# Loop contacts between a nanobody and a putative pre-16S rRNA nuclease

The target was a putative bacterial pre-16S rRNA nuclease, or possibly one domain of it: MPRVLAIDYGDRHLGLALSDLLEITAQPFGTYTLKASQEENRKFFSDLVKEKKIEEIILGLPIRMDGTEGSRAELTRKFARWLEEATGQKVILWDERLTTKEALKRLDSFKGSFREKKAREDEQAAVIILETYLEKKRYHADRSEENS

The starting binder was a nanobody (VHH) of 125 residues: QVQLVETGGGLVQAGGSLRLSCAASGRSLSLYPVAWFRQAPGTEREFVALIMHSGDTEYADSVKGRFVISRDNDKNMAYLQMNSLKSEDTAIYYCGAALAISVSDIPKPEGYDYWGQGTQVTVSS

A model of the two together, with the target as the first chain:
Amino acid sequence: MPRVLAIDYGDRHLGLALSDLLEITAQPFGTYTLKASQEENRKFFSDLVKEKKIEEIILGLPIRMDGTEGSRAELTRKFARWLEEATGQKVILWDERLTTKEALKRLDSFKGSFREKKAREDEQAAVIILETYLEKKRYHADRSEENS
Amino acid sequence: QVQLVETGGGLVQAGGSLRLSCAASGRSLSLYPVAWFRQAPGTEREFVALIMHSGDTEYADSVKGRFVISRDNDKNMAYLQMNSLKSEDTAIYYCGAALAISVSDIPKPEGYDYWGQGTQVTVSS
């Protein structure tokens, strides 16, 4: 089966997670810092999609409740469109508020050093996004078969 | 399973306003992107507006500045406020909900998993 990539989208620092080939588990896949060169960024994602056989990308937003809706939402949609063009794969917009309670709970329980916490925050957010998506995808696949 | 019912349609003079409501049951709409589409006779369903759980919105160019989509999670409702109505806005209006929506599928009816049965809006000249 093709893999799903989840991205925790921040300003320039992206947390990454990949599904297994059965789309059952979500596994951390490190971070990527966007380069000034769009050509380098395009090559990174194009190569990743090909190498890991990714056919769906889930793009999450960081949780900010400051009411600055227009600029952040616009940036995310712009990045999503660019990413679809760069990879040829559909990019699903994910509202991280659907997973925020669980993400905050996991981050609060982490007891590592400051640097370890920071690295894990980006990866863990991407993992939680992907876990939640895969669960919803399976649930609705079951309902589609039941209704057809 | 989400069940959707649209209300608020009717006959209105050009330049007037209507507010459509989309009531959900079965599950909370708070977990889903919600959209309005419309269909005039002899046409395909046309995207009107989308609201994400975050409150982020997107509009078709033909309605931008005139229509406002909103949601009320406590009442499990979504709304479409339609202002400055024109005769070309005459259509059956449908609300739809999706599990997850890709940026390229936002304007496409096939991006949505649940649909209401529609409510008629008729704008007289």

The target site ran along a strand from Val91 to Trp94, with Lys90 just before it and a loop carrying Asp95 and Arg97 just after. Nearby lay loop residues Leu61 and Glu69 and a helix bearing Arg77, Ala80, Arg81 and Glu84. Another helical stretch supplied Lys136, Lys137, Tyr139, His140 and Arg143.

All structures and binding effects here were computed, and would need experiments to confirm them. Residues are numbered sequentially along each chain, without an antibody numbering scheme. Each variant carried one swap in the binder and was compared with the reference, meaning the best design up to that point. The starting nanobody, which had no reliable modelled position on the target, served as the first reference.

## The CDR2 and CDR3 loops

In the Met52 to Val variant, the binder's predicted hold on the target was weaker. This CDR2 swap replaced a long, flexible hydrophobic side chain with a short, branched one. Neither design docked convincingly, so no particular contact could explain the difference. Met52 stayed.

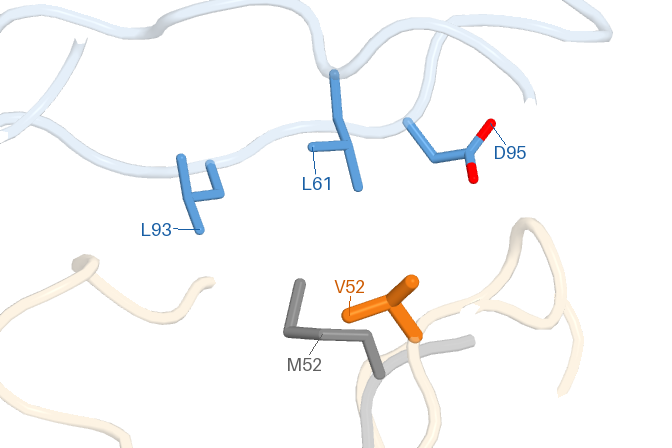
Binder Met52 to Val with target Leu61, Leu93 and Asp95; in the close-ups, the old side chain is gray, the new one orange and target residues blue. Only one of the repeated predictions is pictured each time, with dashes for its possible hydrogen bonds; the discussion ignores those that don't recur across predictions.

The Ser54 to Asp variant's computed affinity for the target decreased. Aspartate added bulk and a negative charge to CDR2. Either might have been unwelcome, but the binder's placement was too uncertain to tell.

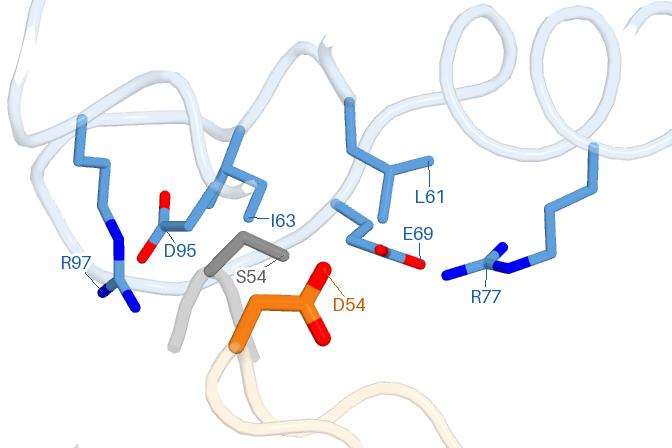
Binder Ser54 to Asp, with target Leu61, Glu69, Arg77, Asp95 and Arg97 among the residues drawn.

Ala100 to Gly gave a worse predicted binder. Losing the methyl group removed a little hydrophobic surface from CDR3 and allowed its backbone more freedom. Again there were no dependable contacts to compare, and alanine was kept.

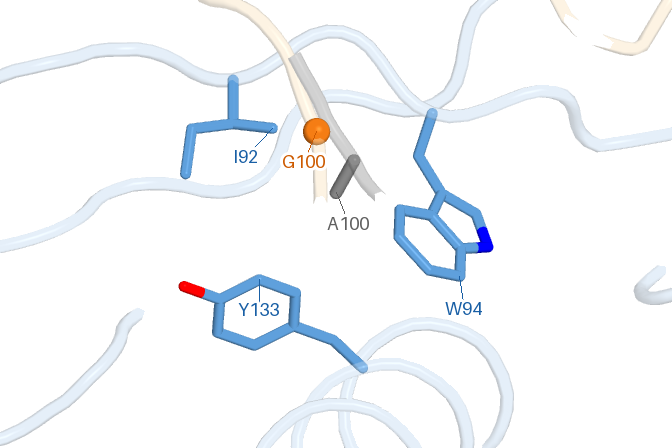
Binder Ala100 to Gly with target Ile92, Trp94 and Tyr133.

For the Ser54 to Thr variant, binding was expected to be weaker than the reference's. Threonine kept the hydroxyl and added a methyl branch, and the binder remained without a clear docking position. Since both a charged and a neutral replacement had fared worse, extra bulk was a possible common cause.

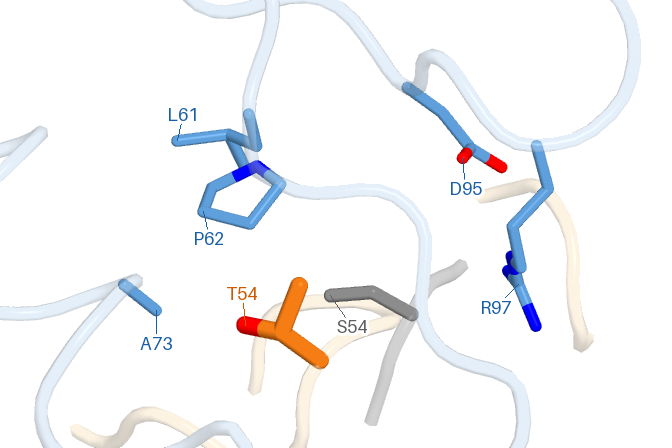
Binder Ser54 to Thr with target Leu61, Pro62, Ala73, Asp95 and Arg97.

Under Ser102 to Phe, modelled affinity for the target went down. A large aromatic ring took the place of a small polar group in CDR3 without producing a trustworthy complex, so the cause remained unclear. The starting design was still the reference.

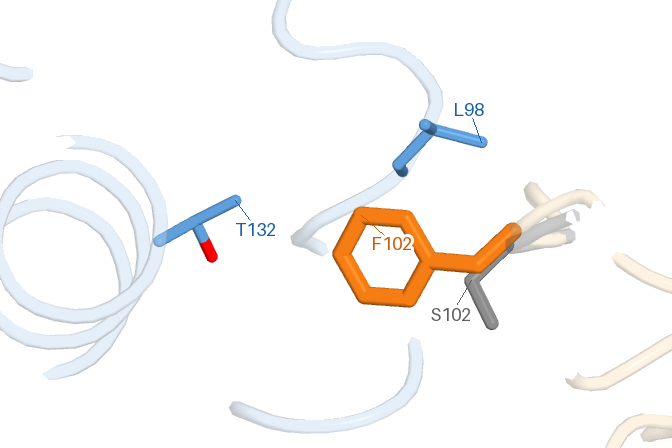
Binder Ser102 to Phe with target Leu98 and Thr132, the old binder laid onto the new pose.

## Along CDR3

In the Asp113 to Glu variant, the binder's predicted hold on the target was stronger. The nanobody now took up a defined position, in which its Glu113 formed a hydrogen bond to target His140. Glutamate has the same charge as aspartate but is one methylene longer, and that extra reach may have let the carboxylate meet the histidine ring. This variant became the reference, and Glu113 was carried forward.

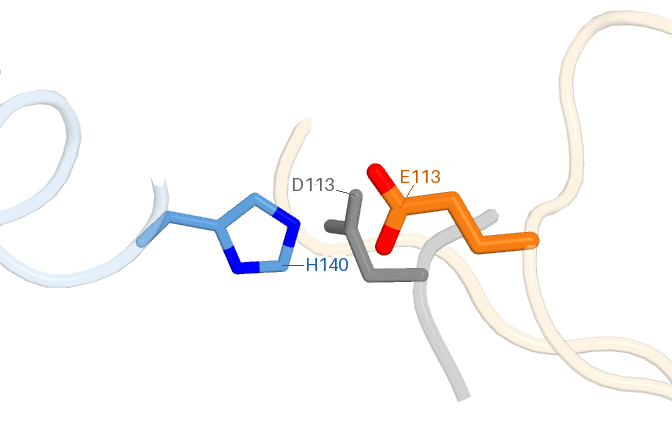
Binder Asp113 to Glu with target His140.

The Ser102 to Gly variant's computed affinity fell sharply. In the reference, binder Ser102 rested against target Lys90 and Ile92, at the start of the strand. With glycine, the binder no longer had a reliable placement. Removing the side chain probably cost that packing and loosened a part of CDR3 that needed to hold its shape. Serine was retained.

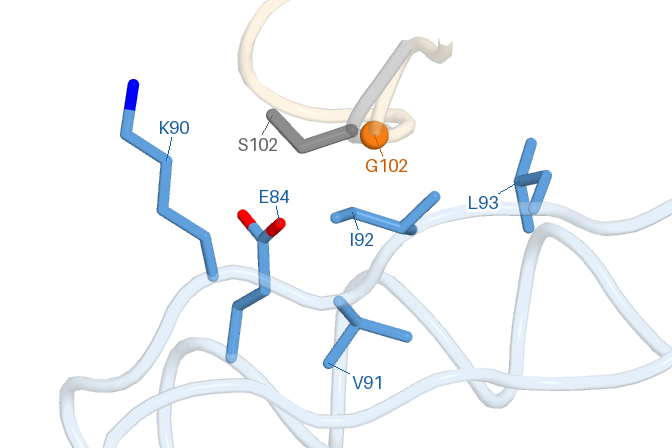
Binder Ser102 to Gly, laid onto the earlier design's pose, with target Glu84 and Lys90 through Leu93.

Leu99 to Glu made a far worse predicted binder. Binder Leu99 had packed against target Lys136 and His140, whereas the glutamate variant failed to settle on the target. An acid beside a lysine can look attractive, but much of a lysine side chain is hydrocarbon. Leucine likely covered that surface and the histidine ring, where a carboxylate would have been costly to strip of water. Leu99 stayed.

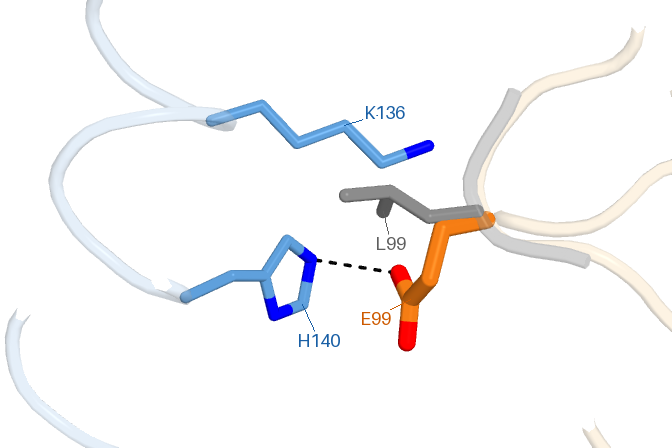
Binder Leu99 to Glu with target Lys136 and His140.

## The CDR2 turn and the middle of CDR3

For the Ser54 to Gly variant, binding was expected to be stronger than the reference's. Binder Ser54 had used its backbone to hydrogen-bond with target Asp95. Gly54 kept that bond and added a backbone bond to target Arg97. Nearby, binder His53 gained packing against target Trp94, while binder Asp56 traded contact with target Ala73 for Leu61.

Glycine has no side chain and tolerates unusual backbone angles, so it plausibly let the turn fit more closely. That reading also suited the poorer results for the larger Asp and Thr, although those were tried on the starting design. Gly54 joined Glu113 in the new reference.

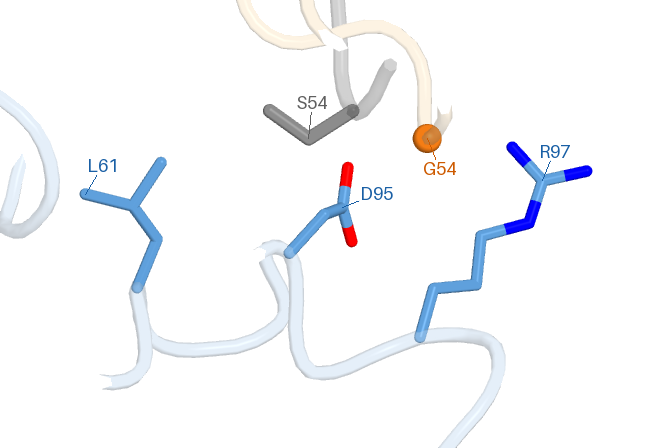
Binder Ser54 to Gly with target Leu61, Asp95 and Arg97.

Under Val103 to Met, predicted affinity went down steeply. Binder Val103 had nestled among target Ala80, Arg81, Glu84 and Leu93, between helix and strand, and its backbone had hydrogen-bonded to that of target Val91. The methionine variant had no convincing bound arrangement. Valine is compact and favors an extended backbone, so the longer side chain may have overfilled the space and disturbed the backbone pairing. Valine was kept.

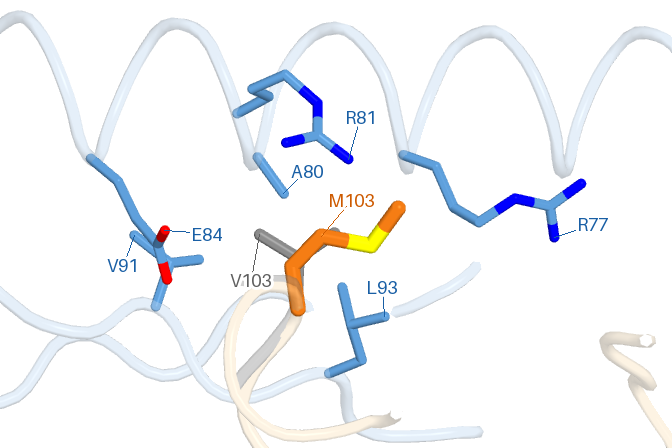
Binder Val103 to Met with target Arg77, Ala80, Arg81, Glu84, Val91 and Leu93.

In the Asp105 to Pro variant, the binder's modelled hold on the target was much weaker. Binder Asp105 had formed a salt bridge with target Lys90, and with proline the whole complex became uncertain. Besides removing the charge, proline restricts the backbone and lacks an amide hydrogen, which could have distorted the loop close to binder Val103. This swap alone could not separate those effects, and it was dropped.

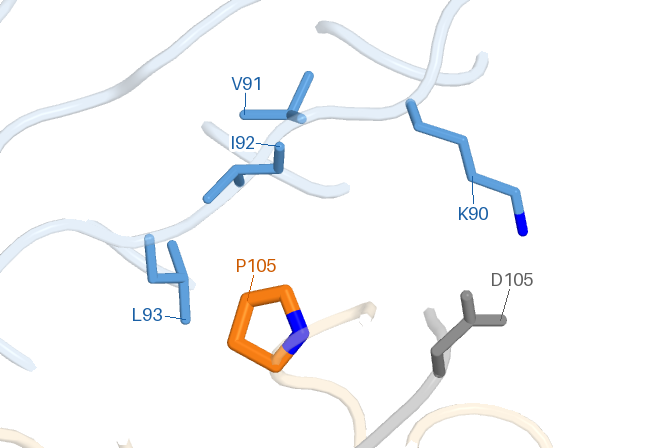
Binder Asp105 to Pro, laid onto the earlier design's pose, with target Lys90, Val91, Ile92 and Leu93.

## The CDR3 base, the strand edge and the Asp95 loop

The Tyr114 to Thr variant's predicted affinity was roughly maintained. Binder Tyr114, at the base of CDR3, had hydrogen-bonded to target His140, while the shorter threonine made no lasting contact. The bond thus appeared dispensable, perhaps because other binder residues also engaged that histidine. With no clear gain, the reference kept tyrosine.

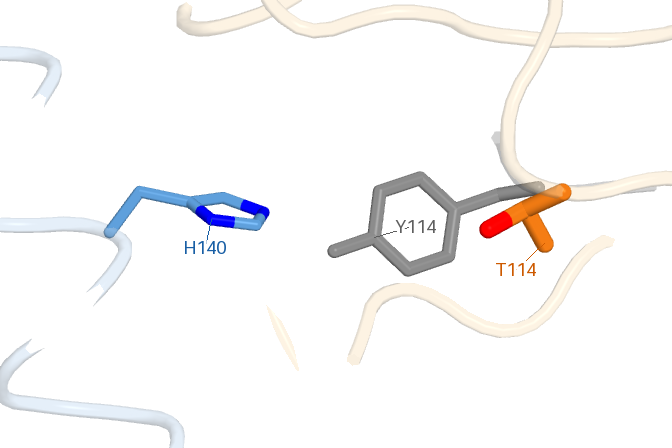
Binder Tyr114 to Thr with target His140.

Val103 to Tyr produced a far worse predicted binder. Valine's packing against target Ala80, Arg81, Glu84 and Leu93 and its backbone bond to Val91 gave way to a complex with no dependable geometry. Flexible methionine and aromatic tyrosine had now fared alike. Both are larger than valine and lack its beta branch, which suggested a tight space suited to a short, strand-favoring residue. Val103 stayed.

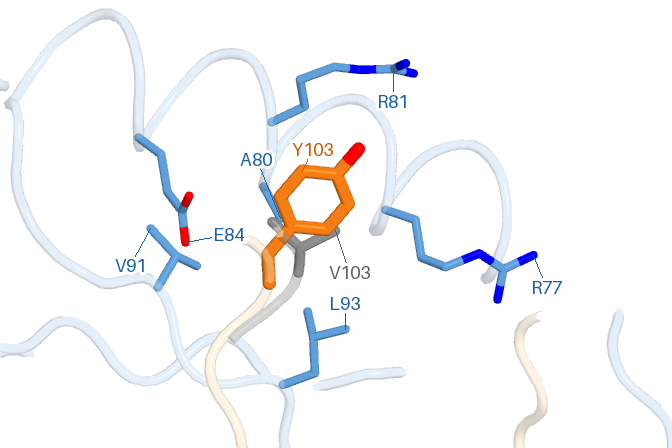
Binder Val103 to Tyr with target Arg77, Ala80, Arg81, Glu84, Val91 and Leu93.

For the Asp56 to Ser variant, binding was expected to be stronger than the reference's. Binder Asp56 had packed against target Leu61 and formed a salt bridge with Arg77. Serine instead lay against target Glu69 and Asp95 and hydrogen-bonded to both, also reaching Asp95 through its backbone. A hydroxyl can donate a hydrogen bond to acids that would repel an aspartate, which probably outweighed the lost salt bridge.

The changes spread across the interface. Binder Met52 gained packing on target Leu61, and Arg27 and Tyr32 in CDR1 gained hydrogen bonds to target His140. Binder His53 lost its packing on target Asp95, Ile101 its backbone bond to target Leu93, and Tyr114 its hydrogen bond to target His140. The benefit may therefore have come partly from a reseating of the nanobody. Ser56 was carried into the new reference.

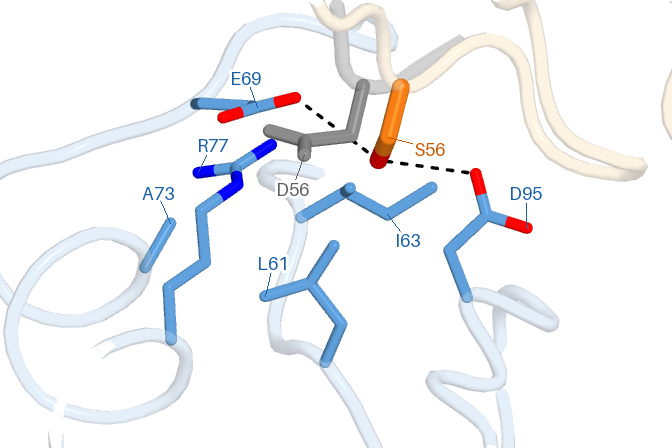
Binder Asp56 to Ser with target Leu61, Ile63, Glu69, Ala73, Arg77 and Asp95.

Under Ser102 to Gln, computed affinity held about steady. Like serine, binder Gln102 lay against target Lys90, and it also reached target Glu84 to pack and form a hydrogen bond. Binder Gly26 gained a backbone bond to target Arg143, but binder Asp105 lost its salt bridge with target Lys90. Gains and losses may have cancelled. The position evidently had room for a longer polar side chain, though Ser102 remained in the reference.

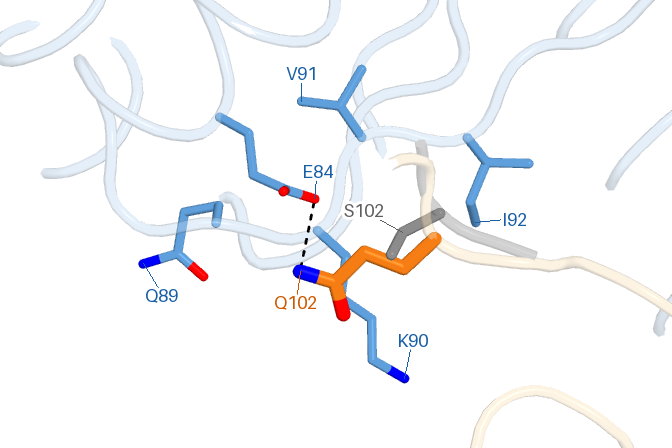
Binder Ser102 to Gln with target Glu84, Gln89, Lys90, Val91 and Ile92.

In the Asp105 to Phe variant, the binder's predicted hold was essentially unchanged. The salt bridge to target Lys90 disappeared and phenylalanine found no stable partner, while binder Val103 gained a backbone hydrogen bond to target Glu84. Since the charge could be spared here, the earlier loss with proline more likely reflected its backbone constraints. The swap was not adopted.

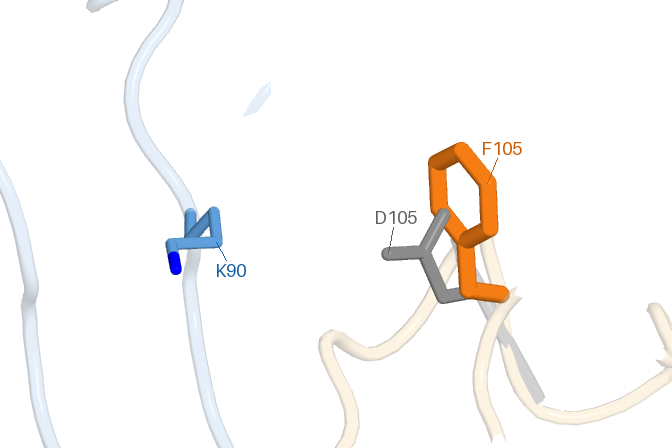
Binder Asp105 to Phe with target Lys90.

## The whole interface

The best design overall combined Asp113 to Glu, Ser54 to Gly and Asp56 to Ser: QVQLVETGGGLVQAGGSLRLSCAASGRSLSLYPVAWFRQAPGTEREFVALIMHGGSTEYADSVKGRFVISRDNDKNMAYLQMNSLKSEDTAIYYCGAALAISVSDIPKPEGYEYWGQGTQVTVSS

It was predicted to bind far better than the starting nanobody, although confidence in its modelled interface was only moderate.

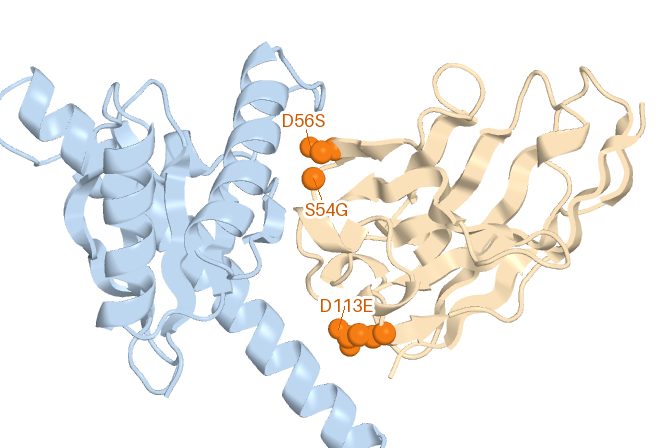
The whole final complex, with the target pale blue, the binder pale orange and the side chains that differ from the start shown as orange spheres.

Along the target's strand, the predictions favored a compact, branched hydrophobic residue at binder position 103, fitting between target Ala80, Arg81, Glu84 and Leu93 and pairing its backbone with Val91. On the target's His140 helix, they favored leucine at binder position 99 for packing and glutamate at 113 for a hydrogen bond. Binder Arg27, Leu31 and Tyr32 also contacted this face, but were never varied.

Around target Asp95 and Glu69, the predictions favored a close-fitting CDR2, with glycine at position 54 and a small, neutral hydrogen-bond donor at 56. Binder Met52 covered target Leu61 and Leu93, and binder Glu58 formed a salt bridge with target Arg77. Binder positions 102, 105 and 114 each tolerated a substantial change, so their polar contacts seemed to matter less.

The predictions argued against larger side chains at binder positions 54 and 103, an acid at 56 or 99, glycine at 102 and proline at 105. Valine at 52, glycine at 100 and phenylalanine at 102 were also disfavored, on the weaker evidence of designs that never docked clearly.